Interviewer: How does a small protein grip a site that mixes exposed backbone and polar side chains with aromatic rings and charges? That is the problem posed by this thioredoxin domain-containing protein from an unclassified Bacteroides.

The target sequence is MKKSMYLLAAAVLFAFATESANAQCGDEAVKAVKTKLLALTFHADYCGACKALKTNVMDLQTKLDGEPVQWVKFDFTSAESKAKSEVMASKLGVADLYQETQATGFVLLVDADTKKTVGRLTSKQSSDEMYQTLKKNL

The starting binder, 73 residues long, is GREEVKKMIRRLRRKYRRFNINFKYEEDFGNYLLIELYDPEKDDWYSMEFDARDDIDYIAGKTIRKIEELLRR

Co-folded model of the target and the binder:
Amino acid sequence: MKKSMYLLAAAVLFAFATESANAQCGDEAVKAVKTKLLALTFHADYCGACKALKTNVMDLQTKLDGEPVQWVKFDFTSAESKAKSEVMASKLGVADLYQETQATGFVLLVDADTKKTVGRLTSKQSSDEMYQTLKKNL
Amino acid sequence: GREEVKKMIRRLRRKYRRFNINFKYEEDFGNYLLIELYDPEKDDWYSMEFDARDDIDYIAGKTIRKIEELLRR
Repeated sequence: MKKSMYLLAAAVLFAFATESANAQCGDEAVKAVKTKLLALTFHADYCGACKALKTNVMDLQTKLDGEPVQWVKFDFTSAESKAKSEVMASKLGVADLYQETQATGFVLLVDADTKKTVGRLTSKQSSDEMYQTLKKNL
Repeated sequence: GREEVKKMIRRLRRKYRRFNINFKYEEDFGNYLLIELYDPEKDDWYSMEFDARDDIDYIAGKTIRKIEELLRR
């Protein structure tokens, strides 16, 4: 009984060693949240609307921290970035949607289960309009 | 429809070979058509949104007018 109590105290002290080890940090807990919505950004460096969109998307990611939304960027700037984006689209099960989308400057909201488009975010929308559009599809 | 838009875009690409002309067509969500015009020589980018149900000759006419405006700059 005394040895069990000291083991519990040692476990507490070991937990305080989190500054040196993150073994108790919830990487596994993060994996437990099932994605409901894919937010697919269609980007290119030459795209004028993409700069304004980027600012609003960053704000949305902050506001939606912990929500079951997976943020993905497809980059059309170069042949190499397109090829990498195509591989990612295939891994996410949205290869057909990716092949049919040859434009930039928006976010497609896709149901993670059905792979169907359920919404769109554009640079013409305010941050609040984008947030409401996204929340309606969660 | 989608094939009609594809044919229009192919014709524009042949006529205005200097431009990268891209589009996104969506029937299942909102009847949406986006057309992008990129001139890599001037680093000019422009986009136009249409109702995908609009007359194809109207869409083509608006797109040609913008391309010719961009060429004059």

Designer: Polar groups that give up water need new partners, while nonpolar surfaces need a close fit. Every structure and outcome here is a computed prediction, untested by experiment. The binder approaches with three strands and a loop, and each trial alters the current lead, initially the starting design.

Interviewer: What happens with Y32M+Y38I+W45M?

Designer: It is predicted to bind worse. In the starting binder, Y32 lies against target R120, Y38 against target Y46, and W45 across target Y46 through A49. The variant cannot be placed reliably. Losing these flat aromatic faces together may cost too much packing.

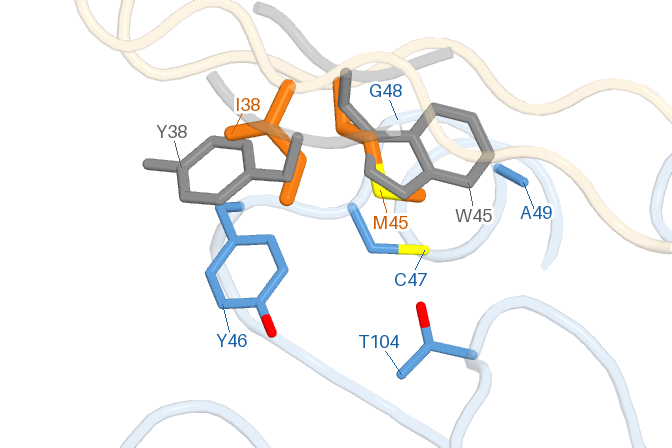
W45M and Y38I near target Y46, C47 and G48, with old side chains gray, new ones orange and target residues blue. The close-ups each come from a single predicted structure, whose polar contacts are dashed; only those that persist from model to model count as bonds in the text.

Interviewer: And F29L+E36W+Y38R?

Designer: Predicted affinity is lower, with no dependable pose. The binder's loop residue F29 covers target V118, G119 and R120, while its E36 hydrogen bonds to target T104. Bulky tryptophan may suit that polar spot poorly, though any of the substitutions could be responsible.

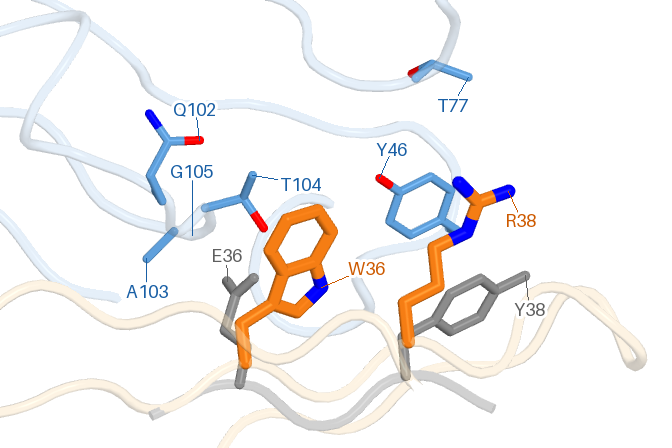
E36W and Y38R beside target Y46, A103 and T104.

Interviewer: What about Y32F+L34H+E36Q?

Designer: This is also predicted to bind worse. Binder L34, on the second strand, rests on target F106, and histidine changes both its shape and its polarity. The new arrangement is too uncertain to show whether that matters.

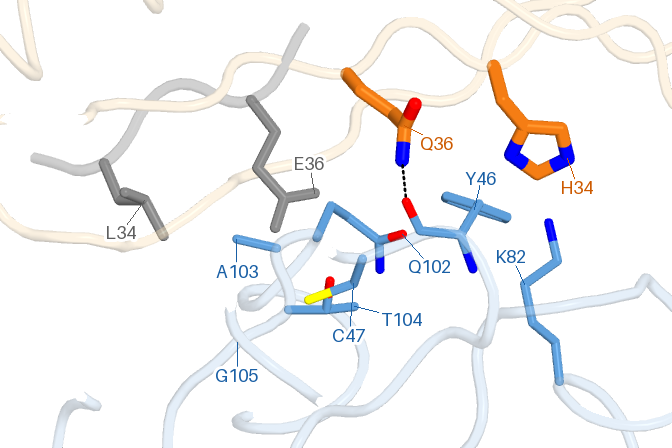
E36Q and L34H with target Q102, A103 and T104.

Interviewer: How does R2Q+F23S+Y32F fare?

Designer: Its predicted affinity falls, and its position is unresolved. Binder R2, in the first helix, only grazes target E100, while binder F23 makes a backbone hydrogen bond with target Q102. Serine keeps those backbone atoms, but losing the ring might loosen the strand that presents them.

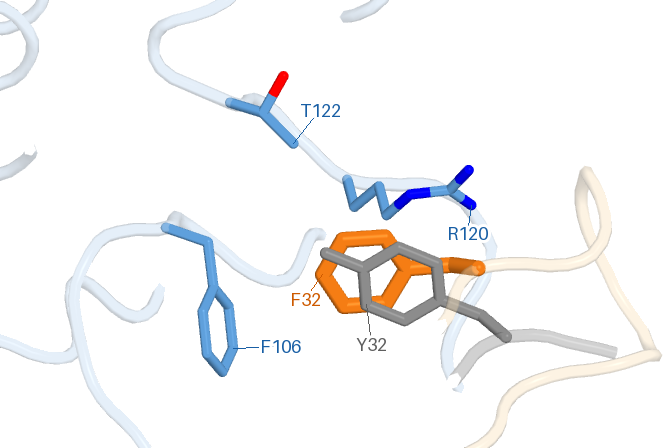
Y32F near target F106, R120 and T122.

Interviewer: What does Y32I+E36Q+Y38F do?

Designer: It is predicted to bind worse. The substitutions alter the second strand where it meets target R120, T104 and Y46. Isoleucine lacks a flat face to lay against arginine, but without a trustworthy pose that explanation is tentative.

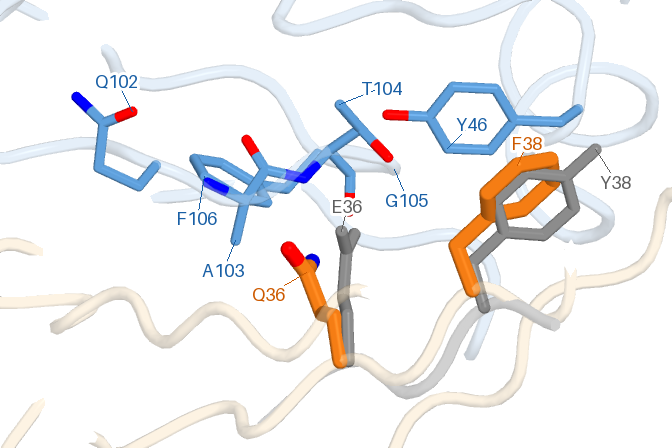
E36Q and Y38F, overlaid on the earlier pose, near target Y46, A103 and T104.

Interviewer: And E26P+F29L+E36R?

Designer: Predicted affinity is lower, and no clear docking emerges. Binder E26 only brushes target T117 and R120, but proline removes a backbone NH and could distort the first strand. Arginine also reverses the binder's charge beside target T104.

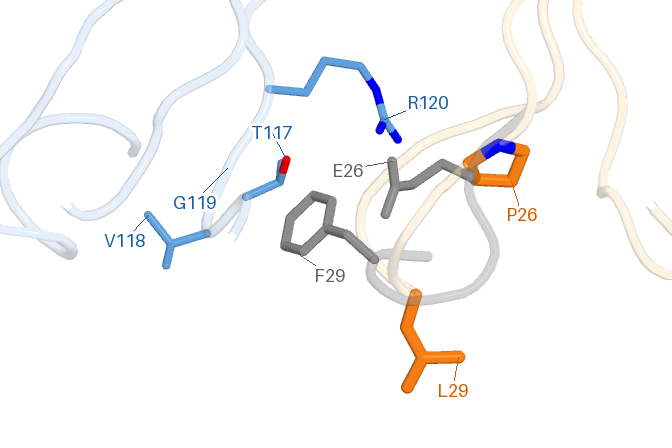
F29L and E26P, overlaid on the earlier pose, beside target T117 through R120.

Interviewer: What about E36N alone?

Designer: The binder is predicted to bind worse. Its E36 touches target A103 and hydrogen bonds with T104, including the backbone. Asparagine is shorter and neutral, and may struggle to hold those contacts in this setting, although the pose is too doubtful to tell.

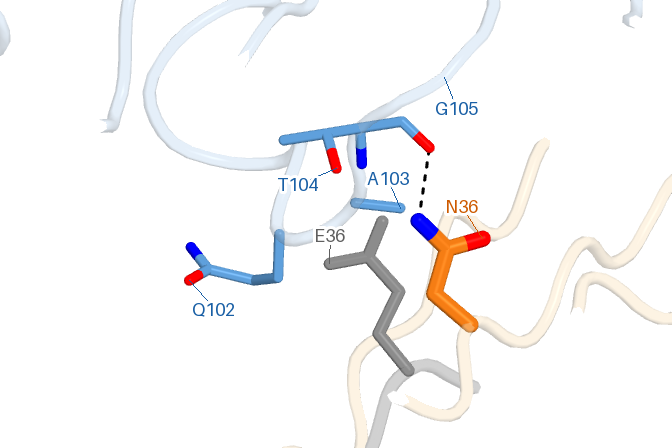
E36N beside target Q102, A103 and T104.

Interviewer: And F29I+E36N+W45F?

Designer: That is predicted to bind far better, and it becomes the current lead. Binder I29 keeps the loop's contacts and adds target T117. Binder N36 retains the hydrogen bonds to target T104, while the smaller F45 keeps target Y46 and C47 but releases G48 and A49. The backbone bond from binder F23 to target Q102 disappears.

Since E36N alone lowers predicted affinity, I infer that the gain depends on F29I, W45F or both. It need not come from covering more surface.

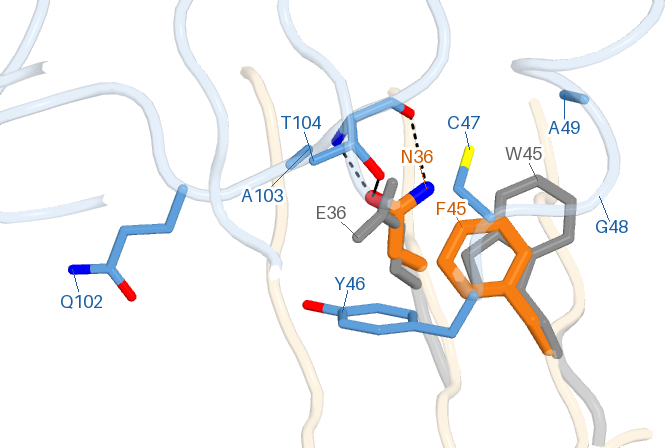
W45F and E36N near target Y46, C47, A103 and T104.

Interviewer: From that lead, what does N22Q+E26R+Y32F give?

Designer: Much lower predicted affinity, with no settled pose. Binder N22 sits against target Q102, and glutamine lengthens it. Arginine at binder position 26 brings positive charge near target R120, so repulsion is one possible cause.

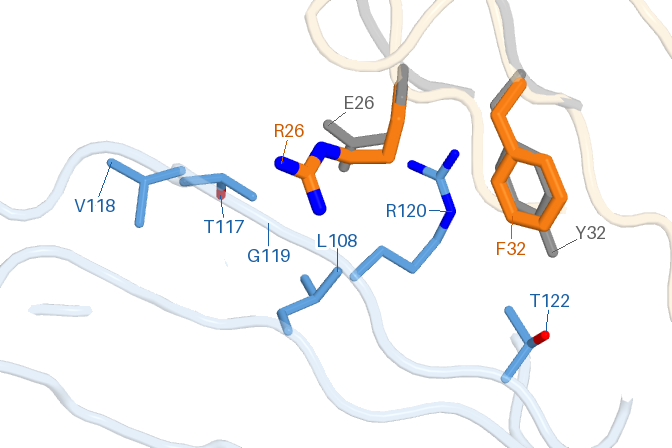
E26R and Y32F, overlaid on the earlier pose, near target T117, R120 and T122.

Interviewer: How about N22H+I29V+D43I?

Designer: It is predicted to bind far worse. Valine shortens the binder side chain covering target T117 through R120, histidine puts a ring by target Q102, and isoleucine replaces a charge at the fringe of target Y46. The variant's placement is unreliable, so these effects cannot be separated.

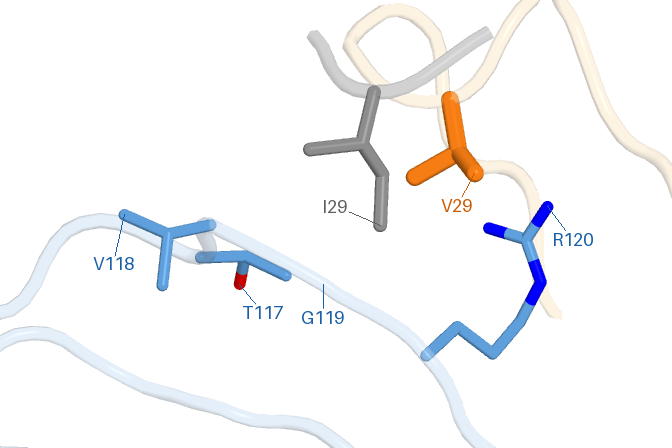
I29V, overlaid on the earlier pose, beside target T117 through R120.

Interviewer: And N22F+Y32F+S47Q?

Designer: Predicted affinity drops sharply, leaving no credible pose. Binder S47 has no consistent target contact to lose. Each larger replacement for binder N22 appears in a poorer variant, suggesting limited room beside target Q102, but none is tested alone.

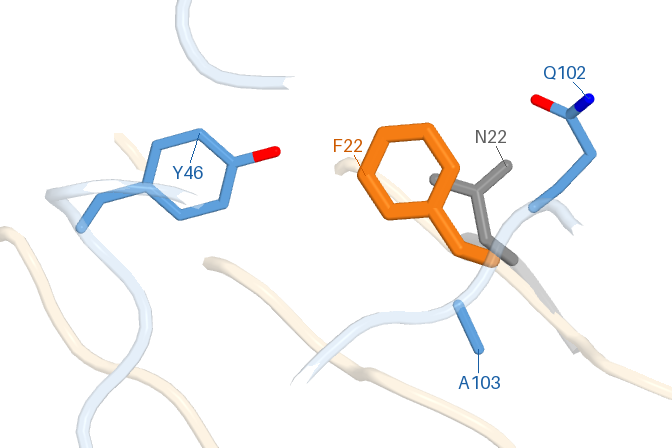
N22F near target Y46, Q102 and A103.

Interviewer: What comes of R2Q+R13F+F45W?

Designer: This is predicted to bind much worse, and its docking is uncertain. In the current lead, binder R2 forms a salt bridge with target E100, which glutamine cannot preserve. Binder R13 only skims target Q102. Restoring tryptophan against target Y46 and C47 may also hurt, but the accompanying substitutions obscure that.

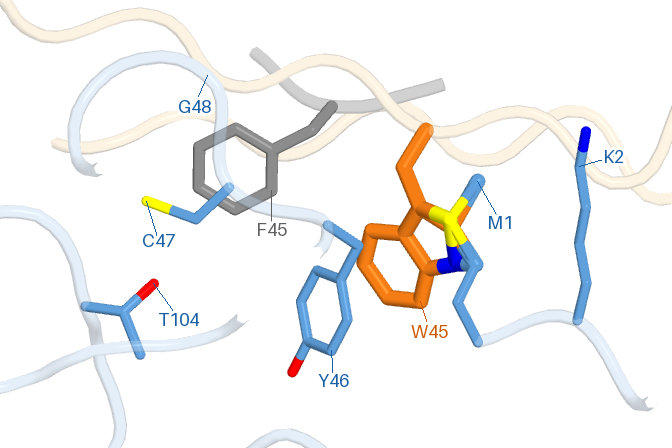
F45W near target Y46, C47 and G48.

Interviewer: What about I29L+Y32F+Y38F?

Designer: Predicted affinity is essentially unchanged, so the current lead stays. The binder's phenylalanines still meet target R120 and Y46, suggesting that the tyrosine hydroxyls are dispensable here. Binder L29 keeps target T117 through G119 but loses R120. Binder E49 trades its salt bridge with target K124 for packing and a hydrogen bond at T122. This cautions against blaming Y32F for the earlier losses.

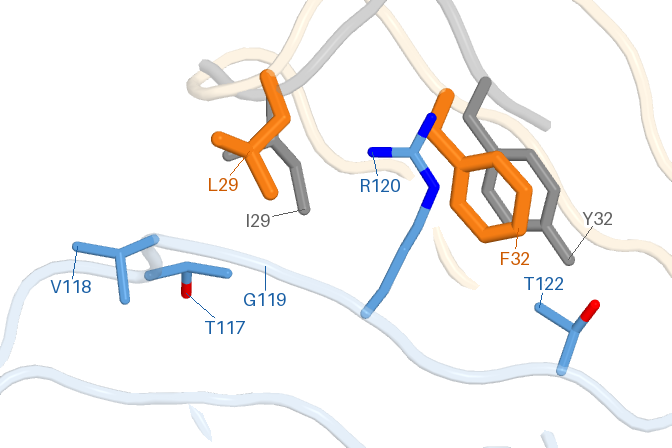
I29L and Y32F beside target T117 through R120 and T122.

Interviewer: And F23Y alone?

Designer: It is predicted to bind better and is carried forward. The added hydroxyl is the only chemical difference, yet the contacts do not explain the gain. Binder F23 lightly touches target E100, Q102 and A103, and Y23 merely grazes the latter two.

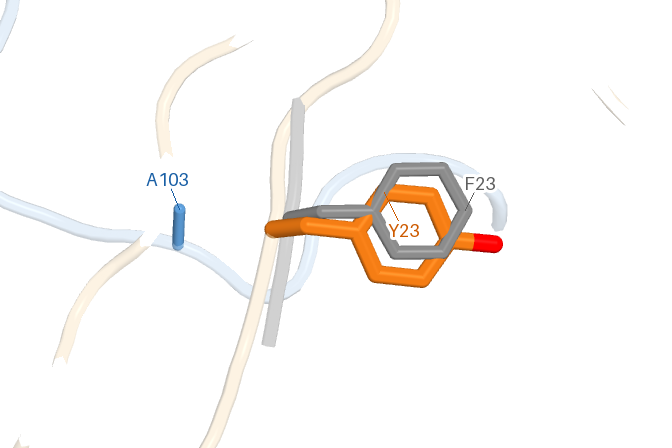
F23Y beside target A103.

Interviewer: How does N22S+Y32D+Y38L do on that background?

Designer: Its predicted affinity is far lower, with no convincing pose. The binder loses its rings against target R120 and Y46, and its side chain at target Q102 shrinks. Aspartate could in principle pair with arginine, but it may be too short to replace the aromatic contact.

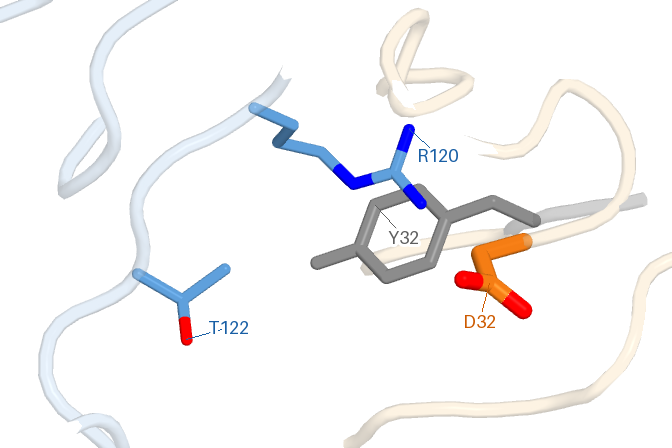
Y32D, overlaid on the earlier pose, near target R120 and T122.

Interviewer: And E26Y+Y32R+E49D?

Designer: That is predicted to bind far worse. Binder R32 would face target R120 with a like charge, D49 shortens the binder's reach toward target K124, and Y26 adds bulk near target T117. These are only plausible costs, since the complex is poorly defined.

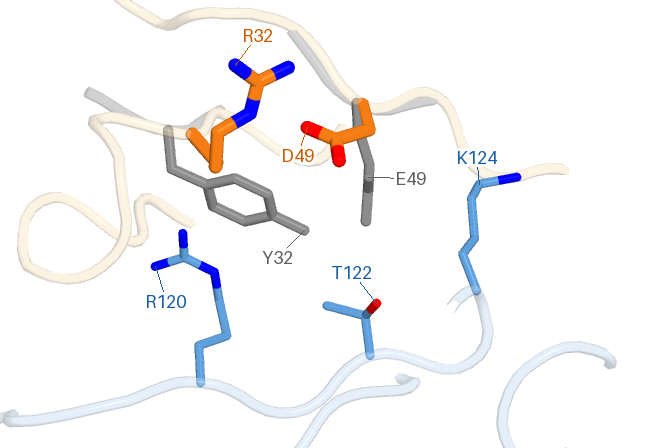
E49D and Y32R, overlaid on the earlier pose, near target R120, T122 and K124.

Interviewer: What happens with K24E+I29V+D43L?

Designer: Predicted affinity is much lower, and the binder finds no clear placement. Its K24 hydrogen bonds to target T101 and lies against T101 and F106. Glutamate would put negative charge beside that ring and near target E100. I29V also recurs in a poorer variant, though again with other substitutions.

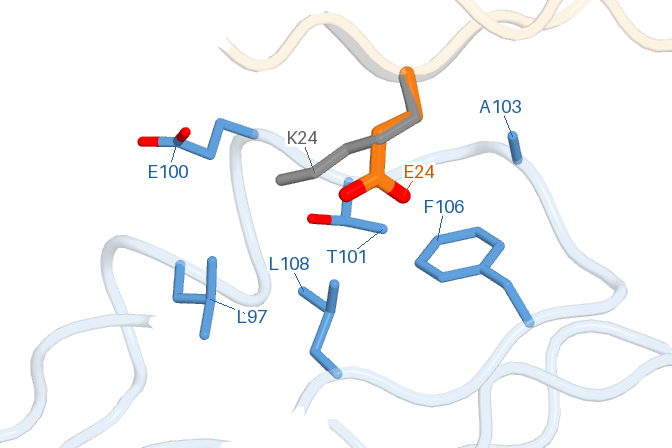
K24E, overlaid on the earlier pose, among target E100, T101 and F106.

Interviewer: What about K24A+Y25L+L34Q?

Designer: It is predicted to bind better and becomes the current lead. Binder A24 gives up the lysine's hydrogen bond but nestles against target T101, A103 and F106. Binder L25 gains a backbone bond with target E100, where Y25 has no steady contact. Binder Q34 keeps leucine's packing on target A103 and F106 and bonds to the T104 backbone, as binder N36 loses that bond.

Elsewhere, binder Y23 gains a backbone bond with target Q102, and target E100 gains packing from binder R2 and a salt bridge from binder K6. Binder I29 and E49 lose packing on target R120 and K124, respectively. Alanine may let the first strand settle closer, but the credit belongs to the combination.

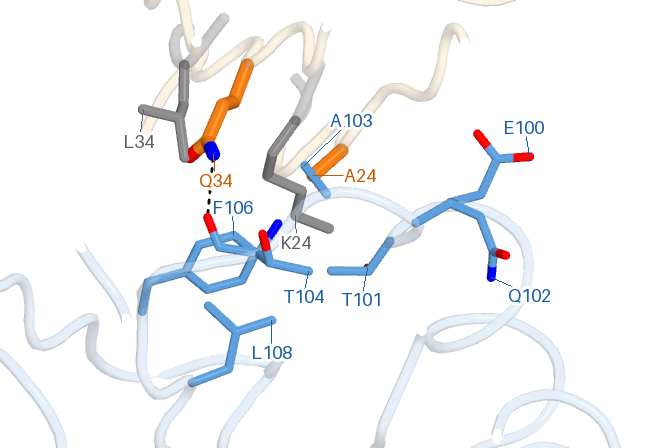
K24A and L34Q among target T101, A103, T104 and F106.

Interviewer: And A24F+Q34L+A60L?

Designer: It is predicted to bind worse, so the current lead stands. Binder F24 reaches target L108 but leaves A103, and binder L34 cannot make glutamine's bond to target T104. Binder position 60, in the second helix, stays clear of the target.

Target E100 loses the packing from binder R2, the K6 salt bridge and the L25 backbone bond. Binder E26 gains a salt bridge with target R120, and the N36 bond to the target's T104 backbone and E49 packing on its K124 return, apparently without compensating. The bulky ring may push the first strand away.

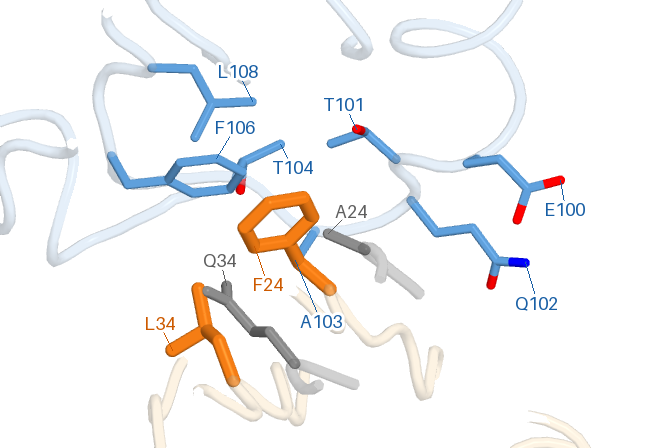
A24F and Q34L among target T101, T104, F106 and L108.

Interviewer: Which design is best overall?

Designer: The one carrying F23Y+K24A+Y25L+F29I+L34Q+E36N+W45F. It is predicted to bind far better than the start, with a confidently modelled interface.

Its sequence is GREEVKKMIRRLRRKYRRFNINYALEEDIGNYLQINLYDPEKDDFYSMEFDARDDIDYIAGKTIRKIEELLRR

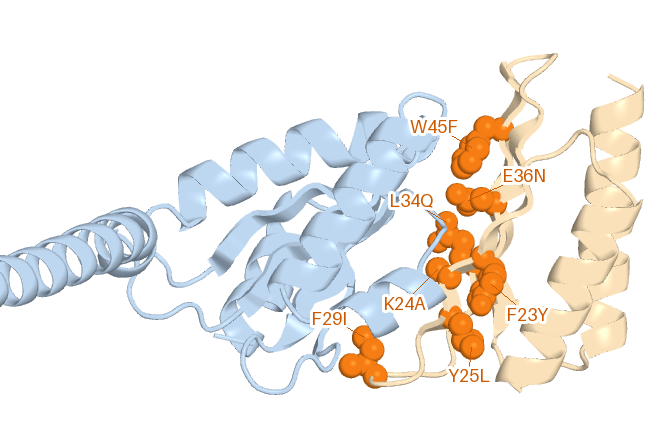
The whole final complex, with the target pale blue, the binder pale orange and side chains that differ from the start as orange spheres.

Interviewer: What does this target want from a binder?

Designer: The predictions favor a strand that pairs backbone to backbone with the target, through binder Y23 to target Q102 and A103, and binder L25 to target E100. They favor a small residue between them at 24, facing target F106, with a compact N22 alongside. In the final model, binder R2 and K6 form salt bridges with target E100, and Y23 hydrogen bonds to it too.

Around target T104, they favor the binder's amides Q34 and N36, though N36 succeeds only in combination. They favor a branched nonpolar residue, isoleucine or perhaps leucine, at binder position 29 over target T117 through G119. Aromatic rings suit binder position 32 against target R120, position 38 against target Y46, and position 45, as phenylalanine, against target Y46 and C47. Binder E49 supplies an acid for target K124.

The predictions argue against bulk at binder positions 22 and 24, negative charge at 24, valine at 29, and giving up the rings at 32 and 38. Those warnings all come from combined substitutions, so each is a working inference about a single position.